A binder for this site on a restriction endonuclease from Novacetimonas faces two kinds of chemistry at once. The target's strands present mostly small or branched hydrocarbon side chains, while a neighbouring helix mixes acidic and basic ones. The binder, a nanobody, has to meet both with a single face. All structures and binding effects described here are computed, and none is measured.

Target sequence: MGEKRKQTSSKTEVHNEPAIEVKSNKVTLTVLNDTIRKKESVGAELIAIVSTQGFTKPAREEAKKRNISVAVIPEAVIIEHRKDREKDKK

Starting nanobody: EVQLVESGGGLVQTGGSLRLSCTASGSISSFNFVGWYRQVPGTQYELVAGITSRGRIRYEDSVKGRFTISRDNAKNTLYLQMNSLKPEDTGMYYCAGFNIRRRYFSWGQGTQVTVSS

Modelled complex:
Amino acid sequence: MGEKRKQTSSKTEVHNEPAIEVKSNKVTLTVLNDTIRKKESVGAELIAIVSTQGFTKPAREEAKKRNISVAVIPEAVIIEHRKDREKDKK
Amino acid sequence: EVQLVESGGGLVQTGGSLRLSCTASGSISSFNFVGWYRQVPGTQYELVAGITSRGRIRYEDSVKGRFTISRDNAKNTLYLQMNSLKPEDTGMYYCAGFNIRRRYFSWGQGTQVTVSS
């Protein structure tokens, strides 16, 4: 006798693939919402967004509401990553 | 996924010093960027200091000259030496790491720093 309220009461459905997005420009509310839409359209759920230029206050507030982690990292991180990838081609 | 655990926070008077430690469960050098963030209640995290995989160091302007970040790859530990502390340095301090290739951003649970006047 199978009774499975587990799936109806605890969302056991597999979520879209978790996604982290990196932006080299300032993240506004429009940019955040557009990023969310684009990730969902390809079967991903945006769980974190990282910017080298920062976030506007509305974007930070919307990310918090949606449980999307935000962080600012130095641009040098992206530059070093590109250089490391160029070396790996050899 | 590499986990991060902070320690070393506490209560200190203005002008005092604290040293924060962040121990990684794996190779801390695997992060493209690892650093310290702090959160003033009701706001998002702000970068305080960080180190890239190539060793490039960045500081927030307000802490430059007072805080020193360092990394010990053999012990998989990141440090933040905080000198000349001010009340505005009060906050929850998080160690965080970012791995571009593996697409993850790890946070510790935080350590509280409180600077009294």

Residues are numbered sequentially along each chain, without an antibody numbering scheme. Each step alters the baseline, meaning the best design so far, and is compared with it.

## Step 1: F98V

Compared with the baseline, the binder carrying F98V shows a predicted gain in affinity. Phe98, in the binder's CDR3 loop, rests against target Val22, Val50 and Ile73, whereas valine finds no lasting partner. Binder Phe105 now reaches target Val50, so the smaller residue may let its neighbours settle differently. The change is kept.

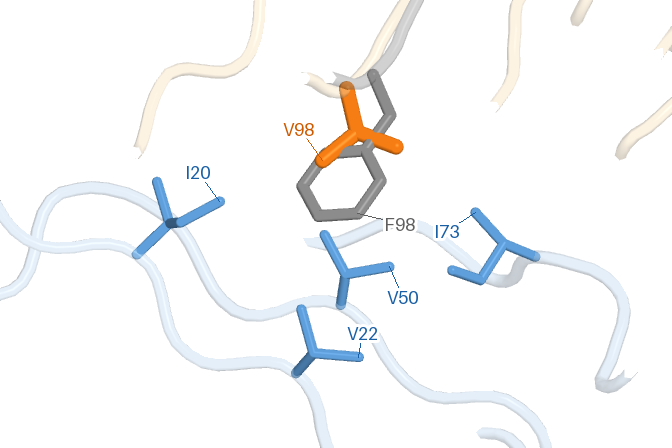
F98V near target Ile20, Val22, Val50 and Ile73, with the old side chain gray, the new one orange and the target's residues blue. Throughout, dashed lines are the polar contacts of just the one model drawn; a bond that most other predictions lack is treated as absent in the text.

## Step 2: N32H

According to the prediction, N32H makes the binder worse at holding the target. In CDR1, either side chain only grazes target Val77 and His81. Binder Arg54 loses its contact with target Lys83, but also a nearby like charge, so the cause is unclear. Asn32 stays.

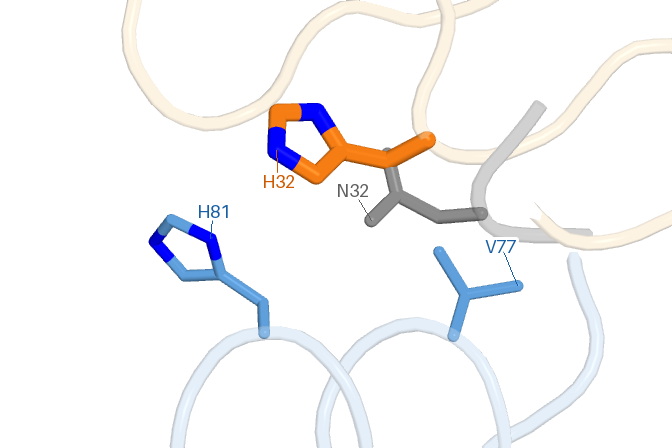
N32H beside target Val77 and His81.

## Step 3: R54Q

With R54Q, predicted affinity falls below the baseline. Glutamine at this CDR2 position keeps the packing and backbone hydrogen bond with target Glu80, but loses the salt bridge to Asp84 and the contact with Lys83. That bridge probably outweighs any repulsion from the lysine. Arg54 stays.

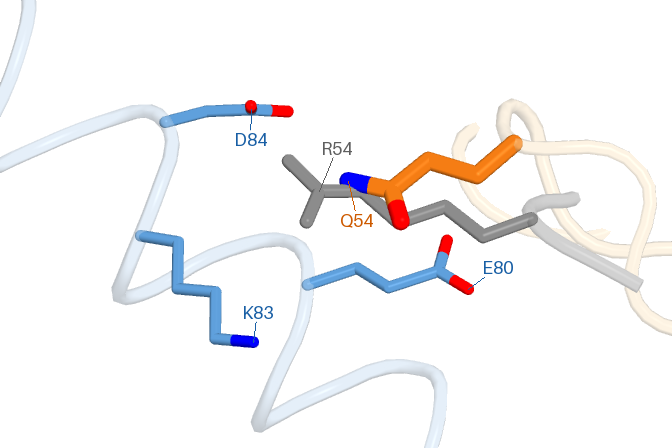
R54Q with target Glu80, Lys83 and Asp84.

## Step 4: R101Q

Set against the baseline, R101Q is computed to be about equivalent. Arg101 in CDR3 forms a salt bridge with target Asp88, while glutamine merely brushes His81 and Arg85. This bridge seems to add little, perhaps because water competes for the charges. The change is not kept.

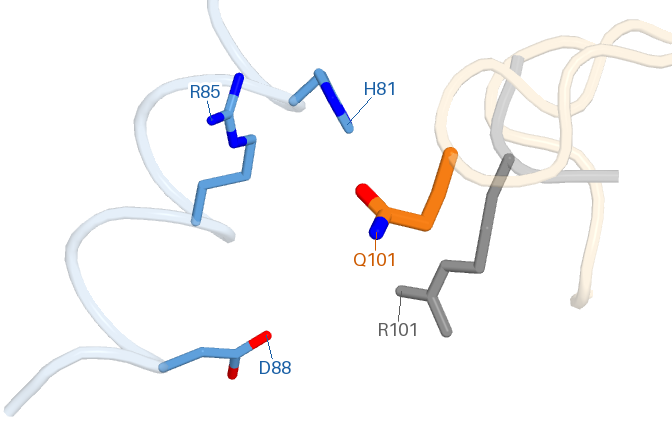
R101Q with target His81, Arg85 and Asp88.

## Step 5: F33T

Once F33T is introduced, the binder is expected to bind far more loosely. Phe33 in CDR1 covers target Ile73, Pro74 and Val77, and with threonine the binder cannot be placed reliably. A small polar residue probably cannot replace the ring on this hydrophobic patch. Phe33 stays.

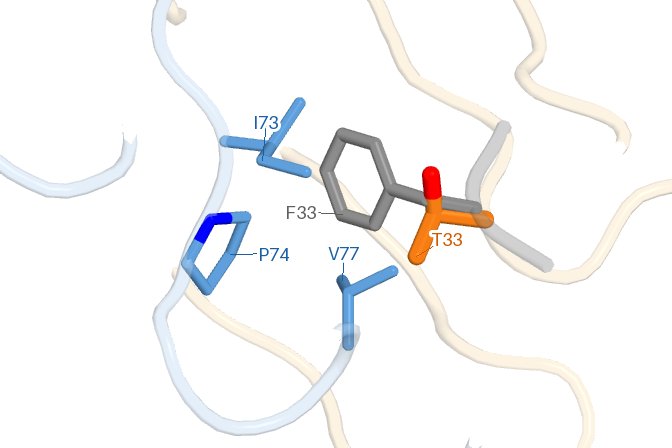
F33T laid onto the earlier design's pose, with target Ile73, Pro74 and Val77.

## Step 6: N99T

Following N99T, modelled affinity decreases. Neither residue at this CDR3 position touches the target consistently. Binder Phe105 loses target Ala71 while binder Arg56 gains Ala76, suggesting an indirect effect through loop shape. Asn99 stays.

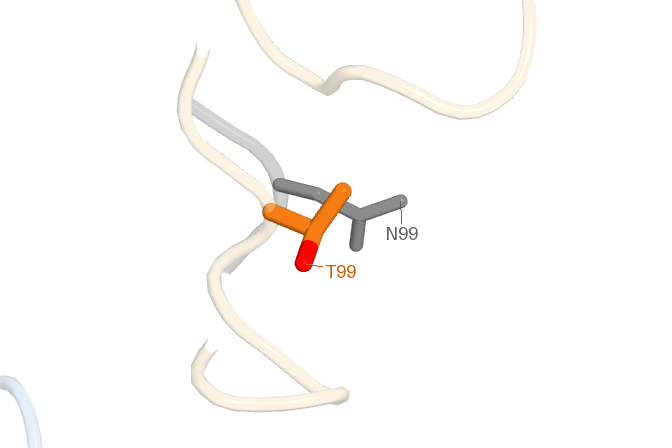
N99T, with no target residue close enough to draw.

## Step 7: R103A

Relative to the baseline, the binder carrying R103A shows a large predicted gain in affinity. Arg103 in CDR3 only skims target Ile20, whereas alanine sits against Pro18. Binder Val98 also picks up target Ile20, though binder Leu47 loses Pro74. A methyl group plausibly suits this nonpolar stretch better than a long, charged chain. R103A joins F98V in the baseline.

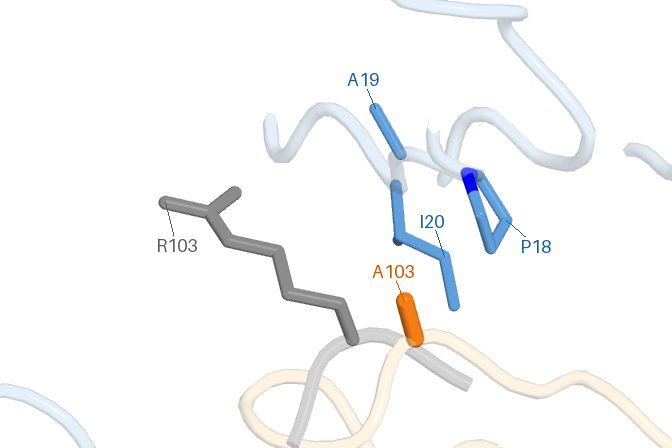
R103A beside target Pro18, Ala19 and Ile20.

## Step 8: I100L

I100L is predicted to leave the binder about as good at holding the target. In CDR3, leucine preserves isoleucine's contacts with target Val22 and His81 and adds Ile20, without evident benefit. Ile100 stays.

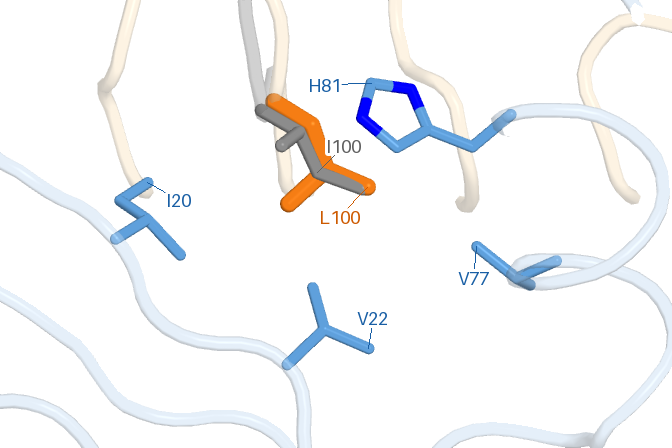
I100L among target Ile20, Val22, Val77 and His81.

## Step 9: I100V

With I100V, computed affinity drops far below the baseline. Valine touches target Ile78 and His81 but no longer Val22, and binder Arg101 loses its salt bridge to target Asp88. Since losing that bridge is tolerated in step 4, the shorter reach is the likelier cause. The change is dropped.

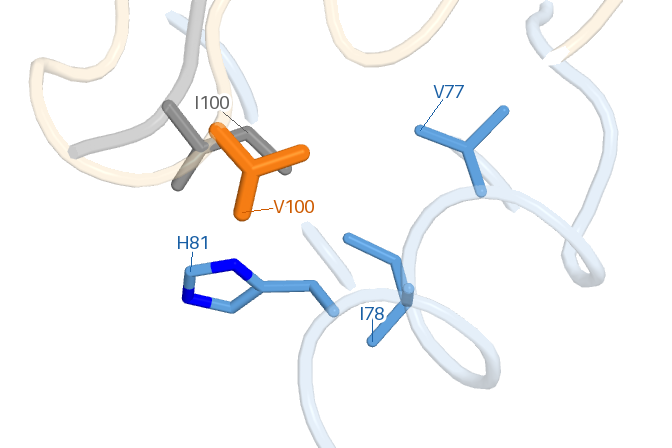
I100V, with the old binder laid onto the new pose, near target Val77, Ile78 and His81.

## Step 10: Y104F

Y104F comes out roughly level with the baseline in the prediction. Both rings at this CDR3 position make only glancing contact with target Ile20 and Ile47, so the hydroxyl appears to matter little. Tyr104 stays.

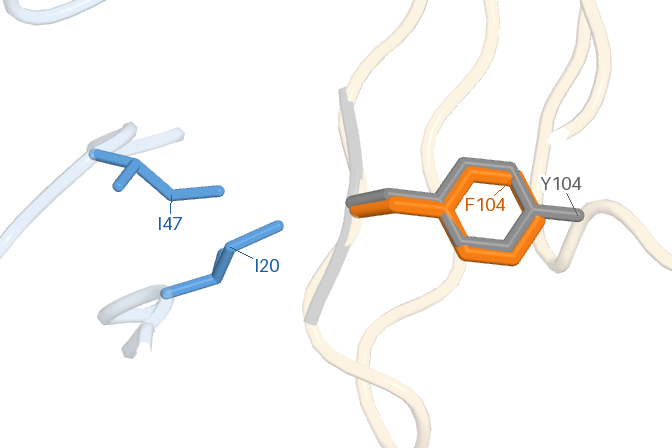
Y104F beside target Ile20 and Ile47.

## Step 11: S53G and V98F

Once S53G and V98F are made together, the binder is expected to bind more tightly. In CDR2, Gly53 uses its backbone to hydrogen-bond with target Glu80, previously serine's partner. The restored Phe98 trades target Ile20 for Val50, Ile73 and Val77. Binder Leu47 regains target Pro74, and binder Phe33 loses Ile73.

Neither change can be credited alone. Phenylalanine may fit differently now that the binder has Ala103, or glycine may supply the gain. Both are kept, undoing step 1.

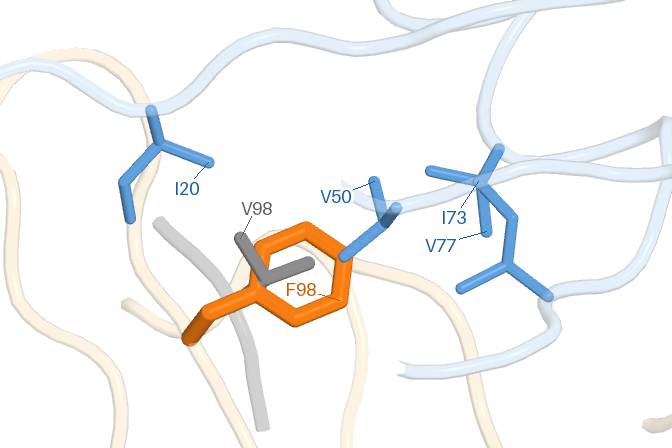
V98F among target Ile20, Val50, Ile73 and Val77.

## Step 12: F33W and T52N

Following F33W and T52N, predicted affinity decreases sharply. In the baseline, binder Phe33 lies on target Pro74 and Val77, while binder Thr52 touches Ala76 and hydrogen-bonds to Glu80. The variant has no dependable bound arrangement. Tryptophan may crowd the patch, or asparagine may disturb the bond, but the effects cannot be separated. Neither is kept.

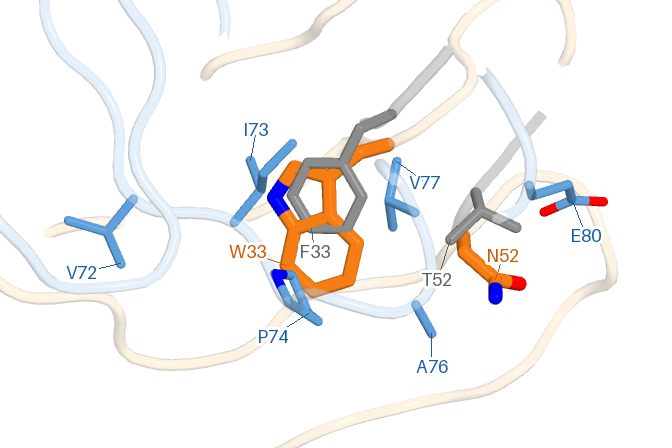
F33W and T52N with target Ile73, Pro74, Ala76, Val77 and Glu80.

## Step 13: Y104M

Compared with the baseline, the binder carrying Y104M shows essentially unchanged predicted affinity. Methionine grazes target Ile20 but not Ile47, and binder Ala103 adds a contact with target Ala19. A ring seems optional here, but with no gain, Tyr104 stays.

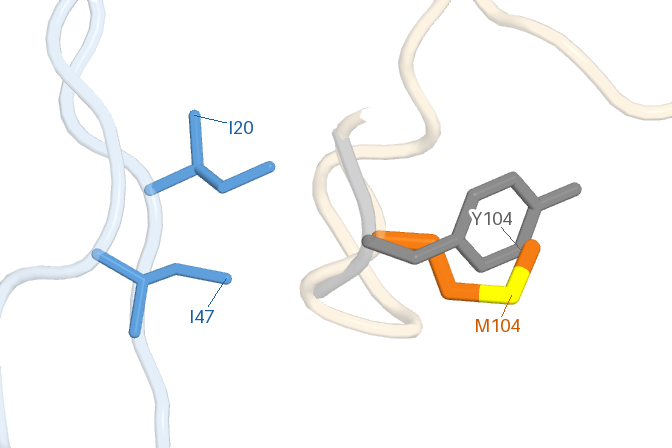
Y104M beside target Ile20 and Ile47.

## Step 14: N32T and F33Q

According to the prediction, N32T with F33Q makes the binder far worse at holding the target. Binder Asn32 only brushes target Val77 and Asp84, while Phe33 covers Pro74 and Val77. With both replaced, the binder's placement is uncertain. The resemblance to step 5 points to the missing ring, though N32T may contribute. Both are dropped.

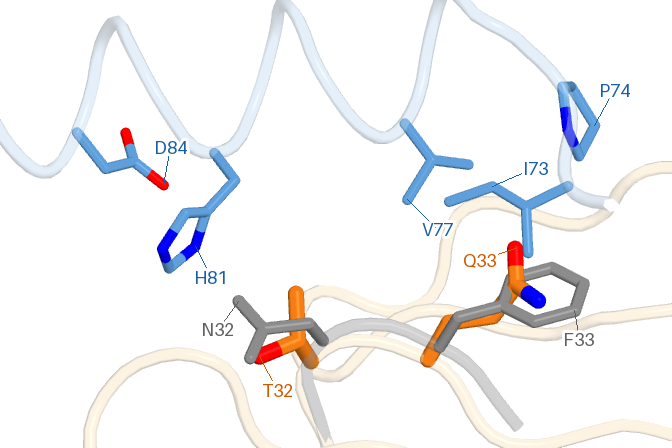
N32T and F33Q with target Ile73, Pro74, Val77, His81 and Asp84.

## Step 15: A103S

With A103S, modelled affinity is greatly diminished. Alanine's packing against target Pro18 gives way to faint contact with Pro18 and Ile20. Among other shifts, binder Phe105 loses target Val50. Small size is apparently not enough, and the hydroxyl may be costly to bury on this nonpolar surface. Ala103 stays.

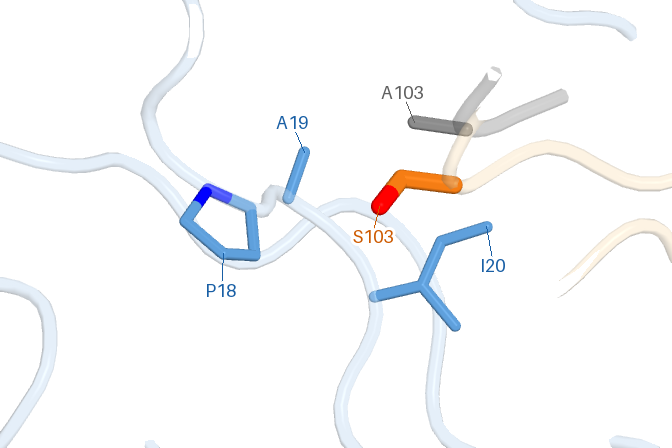
A103S beside target Pro18, Ala19 and Ile20.

## Step 16: F105S

Against the baseline, F105S is computed to be far worse. Phe105 in CDR3 spans target Ala48, Val50, Ser69 and Ala71, whereas serine makes only marginal contacts. Other interactions rearrange, and binder Gly53 loses its bond to target Glu80. The ring probably anchors the binder on the strands, and it stays.

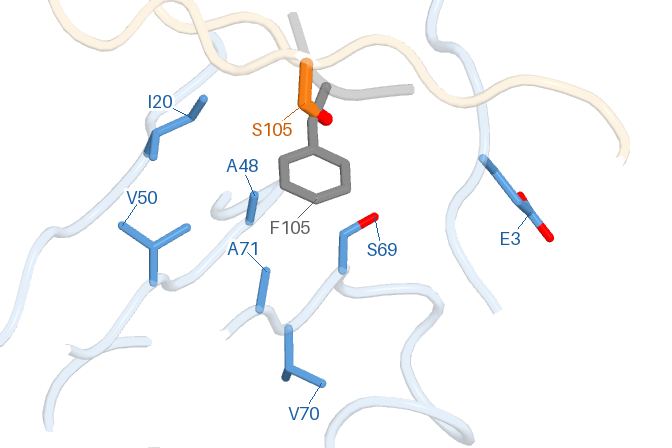
F105S with target Ile20, Ala48, Val50, Ser69 and Ala71.

## Step 17: Y104W

Once Y104W is introduced, the binder is expected to bind more loosely. Like tyrosine, tryptophan hardly meets target Ile20 and Ile47. Binder Phe98 and Ile100 gain target Ile20 and binder Phe33 gains Ile73, but binder Ala103 comes off Pro18. The larger ring may dislodge its useful neighbour. Tyr104 stays.

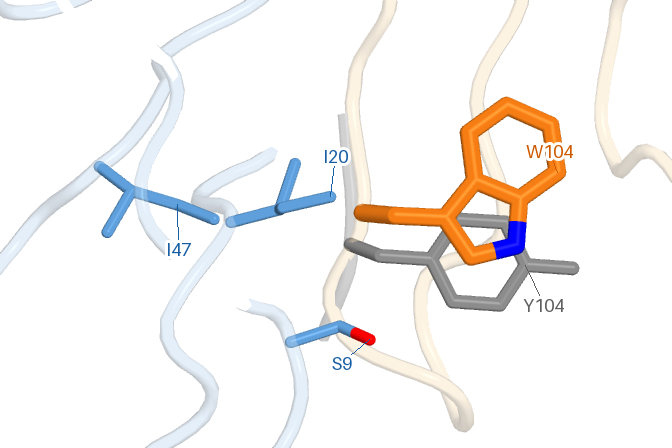
Y104W near target Ser9, Ile20 and Ile47.

## What this target wants

The best design is the one from step 11, predicted to bind far better than the start, with a confidently modelled interface. Its only net changes are S53G and R103A.

Final nanobody: EVQLVESGGGLVQTGGSLRLSCTASGSISSFNFVGWYRQVPGTQYELVAGITGRGRIRYEDSVKGRFTISRDNAKNTLYLQMNSLKPEDTGMYYCAGFNIRRAYFSWGQGTQVTVSS

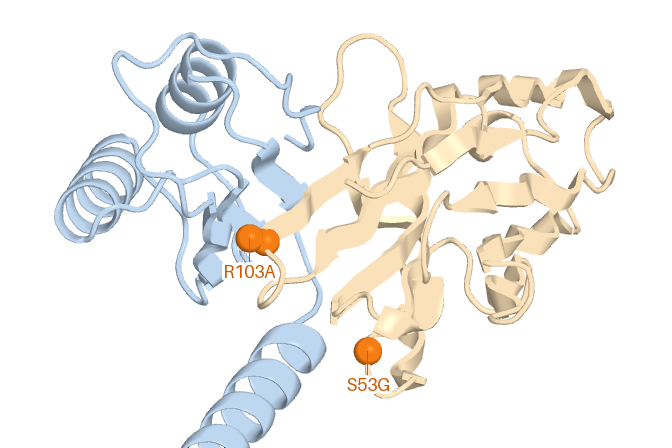
The final complex, with the target pale blue, the binder pale orange and the side chains that differ from the start as orange spheres.

The predictions favor a hydrophobic core, with binder Phe33 on target Pro74 and Val77, and binder Phe105 across the strands. Binder position 100 suits isoleucine or leucine, long enough to reach target Val22, and position 103 does best with alanine against target Pro18. The best design has Phe98, but that position may depend on its surroundings.

Along the helix, they favor binder Thr52, Gly53 and Arg54 hydrogen-bonding to target Glu80, with the arginine also pairing with Asp84. The binder's Arg101 salt bridge appears dispensable, and its position 104 accepts tyrosine, phenylalanine or methionine. Framework residues such as Tyr37, Gln44 and Trp107 also contact the target, though no step tests them.

In the binder, the predictions argue against polar replacements at 33, 103 and 105, valine at 100, glutamine at 54 and tryptophan at 104. They also favor leaving Asn32 and Asn99 alone, since even residues that scarcely touch the target can affect the modelled fit.